# Interface mutations in a minibinder against a Vagococcus carniphilus polyketide cyclase

The starting design was a 65-residue minibinder that paired its first strand with a strand of the target, a polyketide cyclase from Vagococcus carniphilus. All structures and binding outcomes were predictions from modelled interfaces, not measurements.

Target sequence: MKYNVTDVFDVVMNNRETAWRSDLEKTEIISEKKFREVFKNGNVTEFYMTKLEPNTFYQFEMKNKFFEGTWEGCFKKIAEEETEIIFSEQIEIFNFGIYLLSFFVLNLKKIQKTYVSDLVSYLGKIKGD

Starting design: PPNPPDLVINNVMVIDMTPEGVDVESELEAEFRGGLIIRIYHRLFFAPDTGEVLSEEVEIEVEQN

The two are predicted to dock like this:
Amino acid sequence: MKYNVTDVFDVVMNNRETAWRSDLEKTEIISEKKFREVFKNGNVTEFYMTKLEPNTFYQFEMKNKFFEGTWEGCFKKIAEEETEIIFSEQIEIFNFGIYLLSFFVLNLKKIQKTYVSDLVSYLGKIKGD
Amino acid sequence: PPNPPDLVINNVMVIDMTPEGVDVESELEAEFRGGLIIRIYHRLFFAPDTGEVLSEEVEIEVEQN
């Protein structure tokens, strides 16, 4: 089942297999609830898991040298081959000049677009029956 | 007391993954110190299995409070 909720959730949550993320250099596992994403551009974001409901929901706190925030994902089975995901985030940025803040917003949109493209491509590869 | 942030971003992205394609609708609100608010409504449709972008729509609203 191509986009069944269990497979989608498992791919998103597997921090030990992140090579499908085209913009990451690596993911470093720190502990059961804590990991770092190291982007190819040198940015490092640290994540701390605050909630987990298998196949349904997760929530992380995020920290980077420029920002703090929260990230959550809500996963819903719509049909055997259809999954809905709702990602929500709130980010607070400190110590930036006003011109640099607009580039931050554009970069975030680019990261999200790349993430979804990579996820779809990887799920197609492993489920390409 | 801690300084207020220079920018607060709230982003919600609804992704519907189907065998016919992946539809993404998102709303991002950026609130800058000084009362500037930028809202970005973004819709993407991805080809199933490949992740190729088949369509993309962006709408931007600007508000100054």

Backbone hydrogen bonds joined binder residues 6 to 17 with the target strand spanning T83 to I93. The binder's other strands lay against the target's helical surface, including K109, K113 and V116, and a loop reached target K2 and Y3. Every mutation below was made in the binder, on the running best.

## The paired strand and its neighbours

M17H/S26R replaced a methionine nestled against target Y3, V8, L119 and L123, and a serine hydrogen-bonded to target K109. Against the starting design, the mutant lost heavily on predicted affinity. H17 lay against target M1 and K2 without the backbone bond to T83, and R26 only grazed K109. Histidine probably suited the hydrophobic pocket poorly.

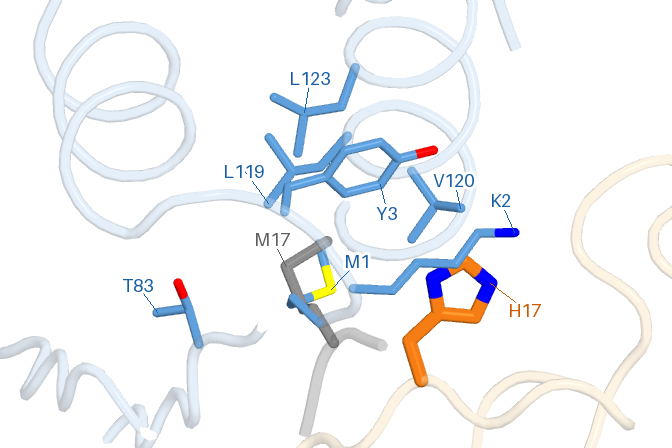
M17H near target Y3, L119 and L123, with the old side chain gray, the new one orange and target residues blue. Dashes in these pictures mark polar contacts in a single prediction; the text counts only contacts that most of the models share.

V14P/L28A/D49T changed residues that touched target E84 and I86, V105 and K109, and K2, Y3 and G124, respectively. Severe impairment of binding was predicted. All three new residues made marginal contact at most. Proline may have distorted the paired strand, while alanine seemed too short to reach the helix.

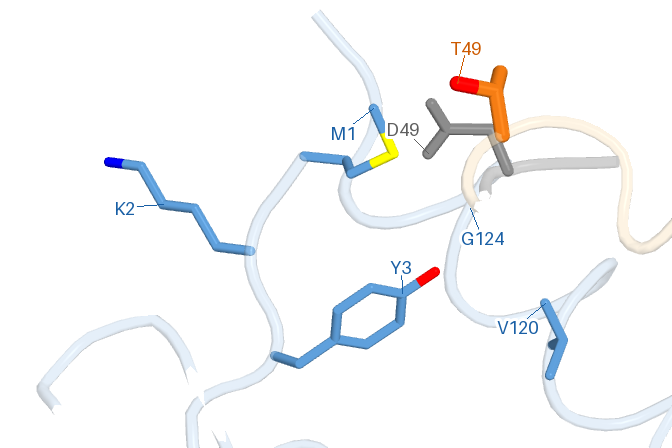
D49T near target K2, Y3 and G124.

N11D/M17L/T18R altered an asparagine hydrogen-bonded to target E89, the pocket methionine and a threonine against target E82. It seemed to enhance modelled affinity and became the running best. D11 bonded to target Q112 despite the nearby negative charge of E89, L17 fitted against target Y3, V8 and I85, and R18 stayed on E82. Leucine's fit may have helped, but was not isolated.

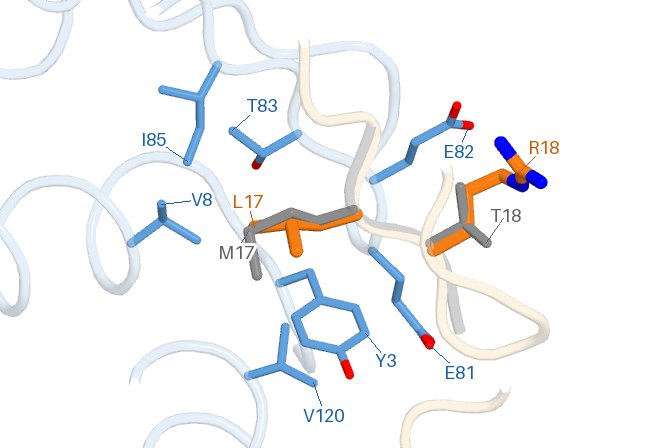
M17L/T18R near target Y3, V8, E82 and I85.

L17H/R18Y/F46W replaced that leucine and arginine, plus a phenylalanine on target V116 and V120. Carrying it, the binder was predicted to bind far worse than the running best. H17 lost target V8, T83 and I85, and Y18 made no lasting contact, although W46 bonded to target S117. A polar residue at the pocket was again a likely cause.

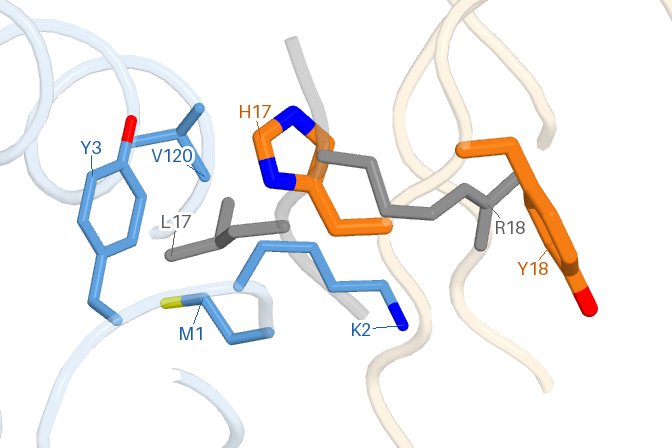
L17H/R18Y near target M1, Y3 and V120, with the old binder laid onto the new pose.

D6V/I9F/I15F changed an aspartate bonded to the backbone of target N95 and F96, an isoleucine among target I93, F104 and L108, and another on F87. The computed outcome was a greatly destabilized complex. V6 lacked those polar bonds, F9 traded target I93 and F104 for I91, and F15 added I85 and V116. The rings may have crowded the interface.

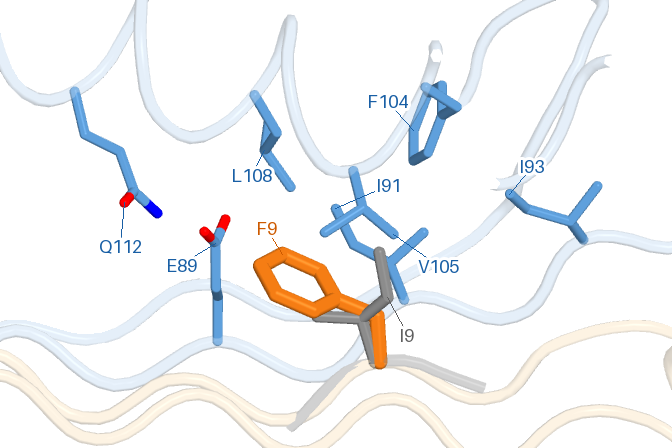
I9F near target I91, I93, F104 and L108.

D11P/L28I replaced the aspartate bonded to target Q112 and a leucine on target K109. Against the running best, it lost on predicted affinity. Both new residues reached target L108, and P11 kept a backbone bond to E89 but none to Q112. Added nonpolar contact apparently could not offset a proline in the strand.

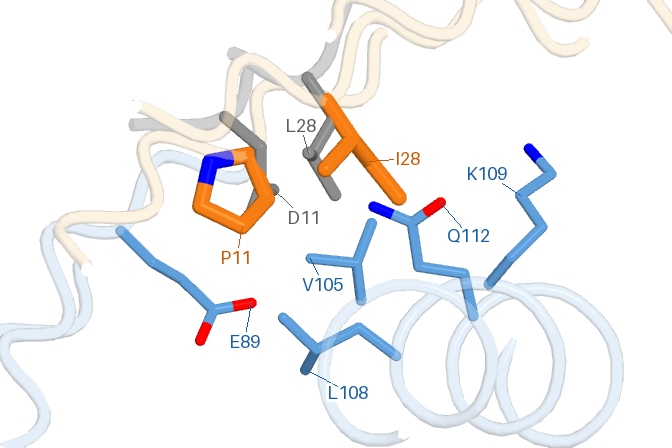
D11P/L28I near target E89, L108, K109 and Q112.

D6F/V8I/R18T changed residues touching target N95 and F96, E92, and E82, respectively. No net effect on binding was predicted, and the mutant was set aside. F6 lay on target F94 and N95 and kept the backbone bond to I93, while I8 and T18 retained their partners. Ring packing perhaps compensated for the lost hydrogen bonds.

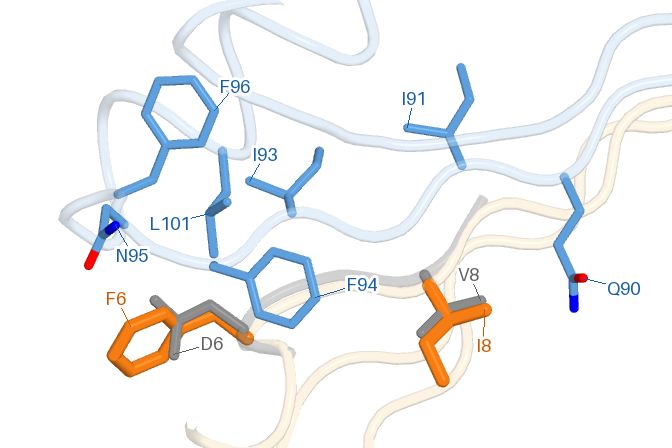
D6F/V8I near target I93, F94 and N95.

P5N/D6T/V14F altered a proline on target E92 and F94, the same aspartate, and the valine on target E84 and I86. It seemed to diminish modelled affinity. N5 only brushed target F96, T6 lost the backbone bond to I93, and F14 kept I86 alone, suggesting that the strand pairing had frayed.

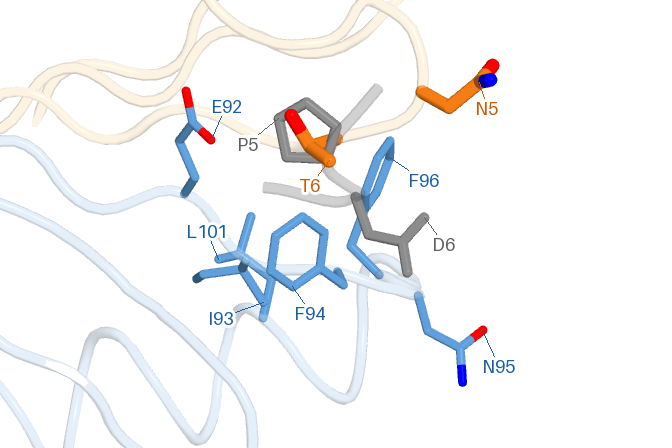
P5N/D6T near target E92, I93 and F94.

## The strand centre and the helical face

D11N/I38R replaced the aspartate beside target E89 and an isoleucine without a stable partner. With these mutations, the binder was predicted to bind better, and both were carried forward. N11 hydrogen-bonded to target E89 and Q112, whereas R38 only skimmed S102. Relief of charge repulsion was a plausible explanation.

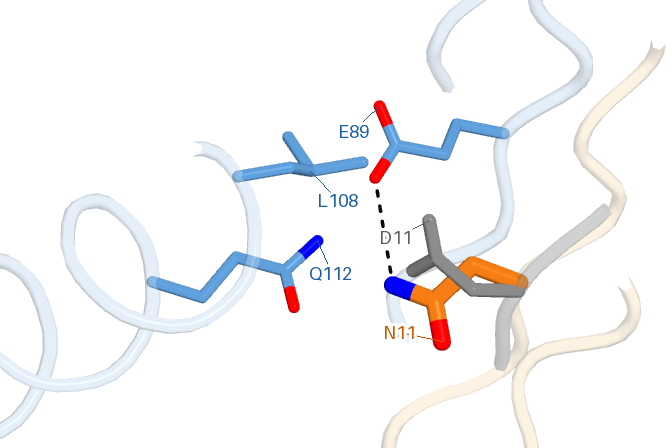
D11N near target E89, L108 and Q112.

P5A/V12A/H42F changed the proline on target E92 and F94, a valine grazing I86 to S88, and a histidine bonded to target K109. The modelled complex was strongly destabilized. The alanines largely preserved their predecessors' contacts, but F42 disengaged, and binder S26 and L28 also lost K109. Leaving that lysine without these partners probably mattered most.

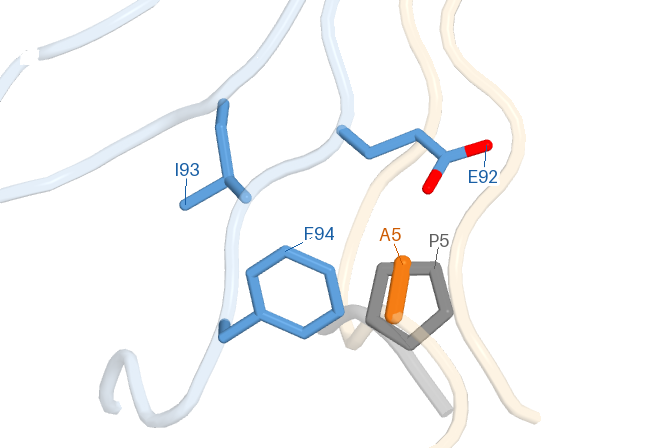
P5A near target E92, I93 and F94.

L17M/D23R/L44M replaced the pocket leucine, an aspartate outside the interface and a leucine on target K113. The mutant tied with the running best on predicted affinity and was not kept. M17 touched target Y3, V8 and L119, M44 retained K113, and R23 remained free. Either hydrophobic residue apparently suited the pocket.

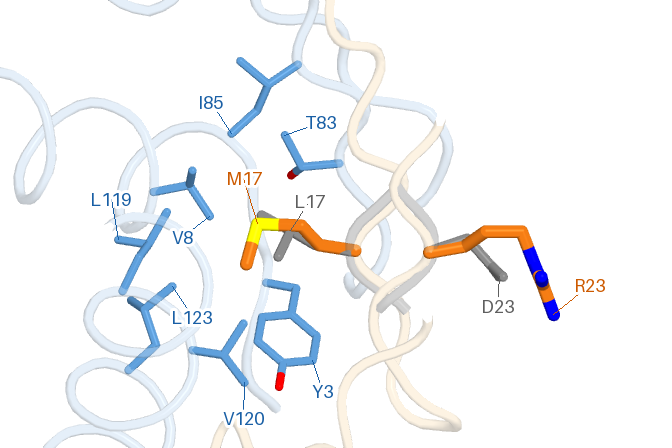
L17M/D23R with target Y3, V8, I85 and L119.

P19W/F46W/E56S changed a proline on target E81, the phenylalanine on V116 and S117, and a glutamate salt-bridged to target K113. Severe impairment of binding was predicted. The mutant could not be placed reliably, so contacts offered no explanation, although added bulk and the removed charge were possible causes.

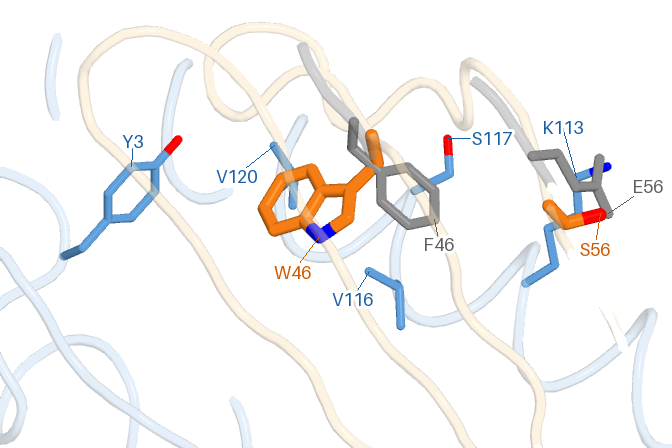
F46W/E56S near target K113, V116 and S117, with the mutant laid onto the earlier design's pose.

M13I/R18T altered a methionine against target F87 and Q112 and the arginine on E82. It seemed to leave modelled affinity intact and was not adopted. Both replacements kept the same partners, suggesting some tolerance at these positions.

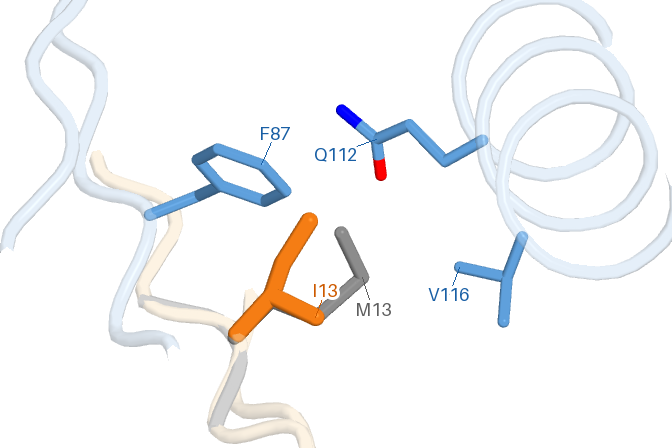
M13I near target F87, Q112 and V116.

P1H/N11S/E29I replaced the asparagine bonded to target E89 and Q112, along with two residues lacking stable contacts. Carrying it, the binder was predicted to bind better and became the running best. H1 reached target F94, S11 kept the Q112 bond and backbone pairing with E89, and I29 stayed unengaged. Either the terminal contact or the smaller residue at 11 could have contributed.

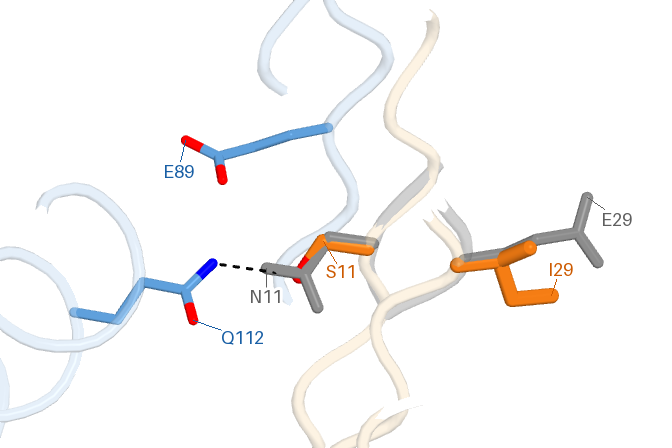
N11S/E29I with target E89 and Q112.

## The flanking loops and adjoining strand

D6F/M13L/G51D changed the aspartate bonded to target N95, the methionine on Q112, and a glycine whose backbone bonded to target S117. The computed outcome was a less stable complex. F6 lay on target F94 and L13 kept Q112, but D51 lost S117. Because D6F had appeared in a neutral mutant, losing the glycine was a likelier cause.

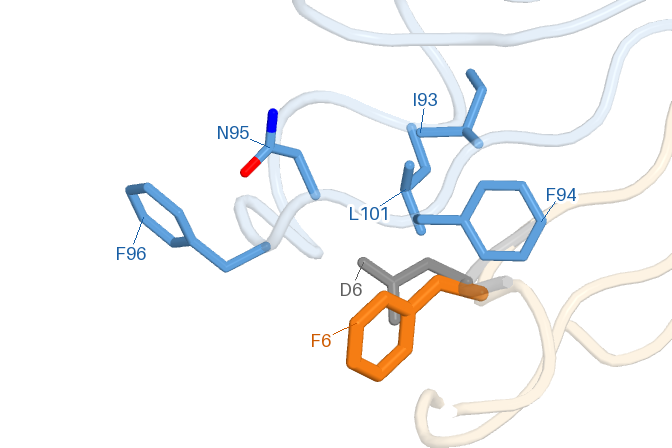
D6F near target I93, F94 and N95.

S11D/R38I replaced the serine bonded to target Q112 and the arginine skimming S102. Against the running best, it lost on predicted affinity. D11 kept the Q112 bond but put a negative charge beside target E89 again, and I38 made no lasting contact. This suggested that the earlier mutant containing N11D had improved despite its aspartate.

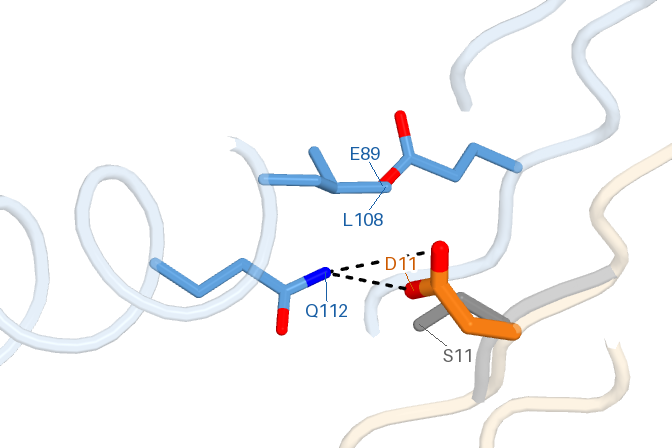
S11D near target E89, L108 and Q112.

D16E/A47S/D49S changed an aspartate beside target E82, an alanine grazing V120, and the aspartate salt-bridged to target K2. No net effect on binding was predicted, so the running best stood. E16 still faced acidic residues, and both serines made only slight contact. New backbone bonds from binder P48 and T50 to target K2, Y3 and S121 may have offset the lost salt bridge.

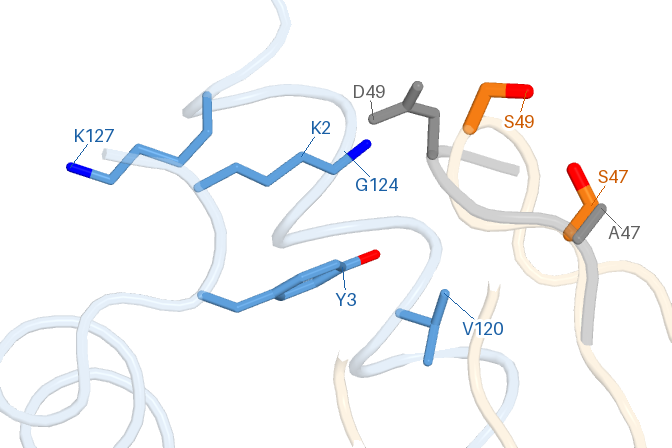
A47S/D49S near target K2, Y3, V120 and G124.

V12Y/L17N/D49K altered the valine grazing target I86, the pocket leucine and the aspartate paired with target K2. It seemed to diminish modelled affinity sharply. Y12 rested on target I86, N17 left the pocket for M1, and K49 kept only G124. An emptied pocket was probably costly, perhaps compounded by positive charge near K2.

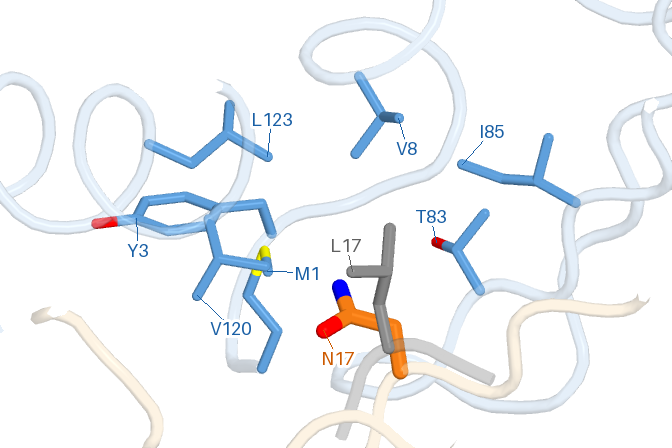
L17N near target M1, Y3, V8 and I85.

P5L/L7F/S26A replaced the proline on target E92 and F94, a leucine on I93 and L101, and the serine bonded to target K109. So changed, the binder was expected to bind worse than the running best. F7 added target F96 to I98, but L5 lost F94, A26 lost the hydrogen bond, and binder I9 lost target L108. These losses apparently outweighed the ring's wider reach.

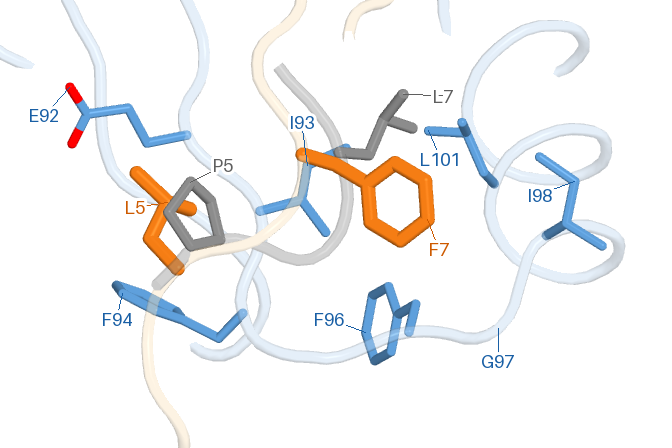
P5L/L7F near target E92, F94, F96 and L101.

## The whole interface

The best design carried P1H/N11S/M17L/T18R/E29I/I38R and was predicted to bind far better than the start, with a confidently modelled interface.

Final design: HPNPPDLVINSVMVIDLRPEGVDVESELIAEFRGGLIRRIYHRLFFAPDTGEVLSEEVEIEVEQN

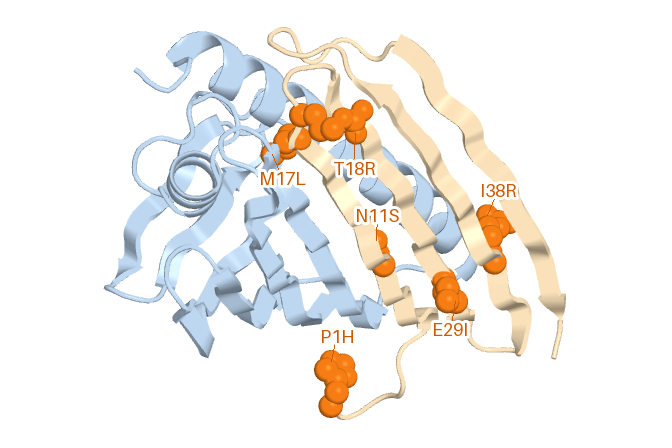
The final complex, with the target pale blue, the binder pale orange and side chains that differ from the start as orange spheres.

The predictions favored unbroken strand pairing from binder residue 6 to 17, with leucine or methionine at 17 against target Y3 and V8. Position 11 did best with neutral serine or asparagine, bonded to target Q112 without repelling E89. The best design also retained aliphatic residues at 7, 9, 15 and 28, polar S26 and H42 for target K109, E56 for target K113, and F46 and G51 by target S117. Binder positions 13, 18 and 44 tolerated the substitutions in neutral mutants.

Because mutations came in groups, individual preferences remained inferences. With that caveat, the predictions favored avoiding polar residues at 17, negative charge at 11, proline within the paired strand, aromatic rings at 7, 9 or 15, tryptophan at 46, and removal of the hydrogen-bond partners of target K109.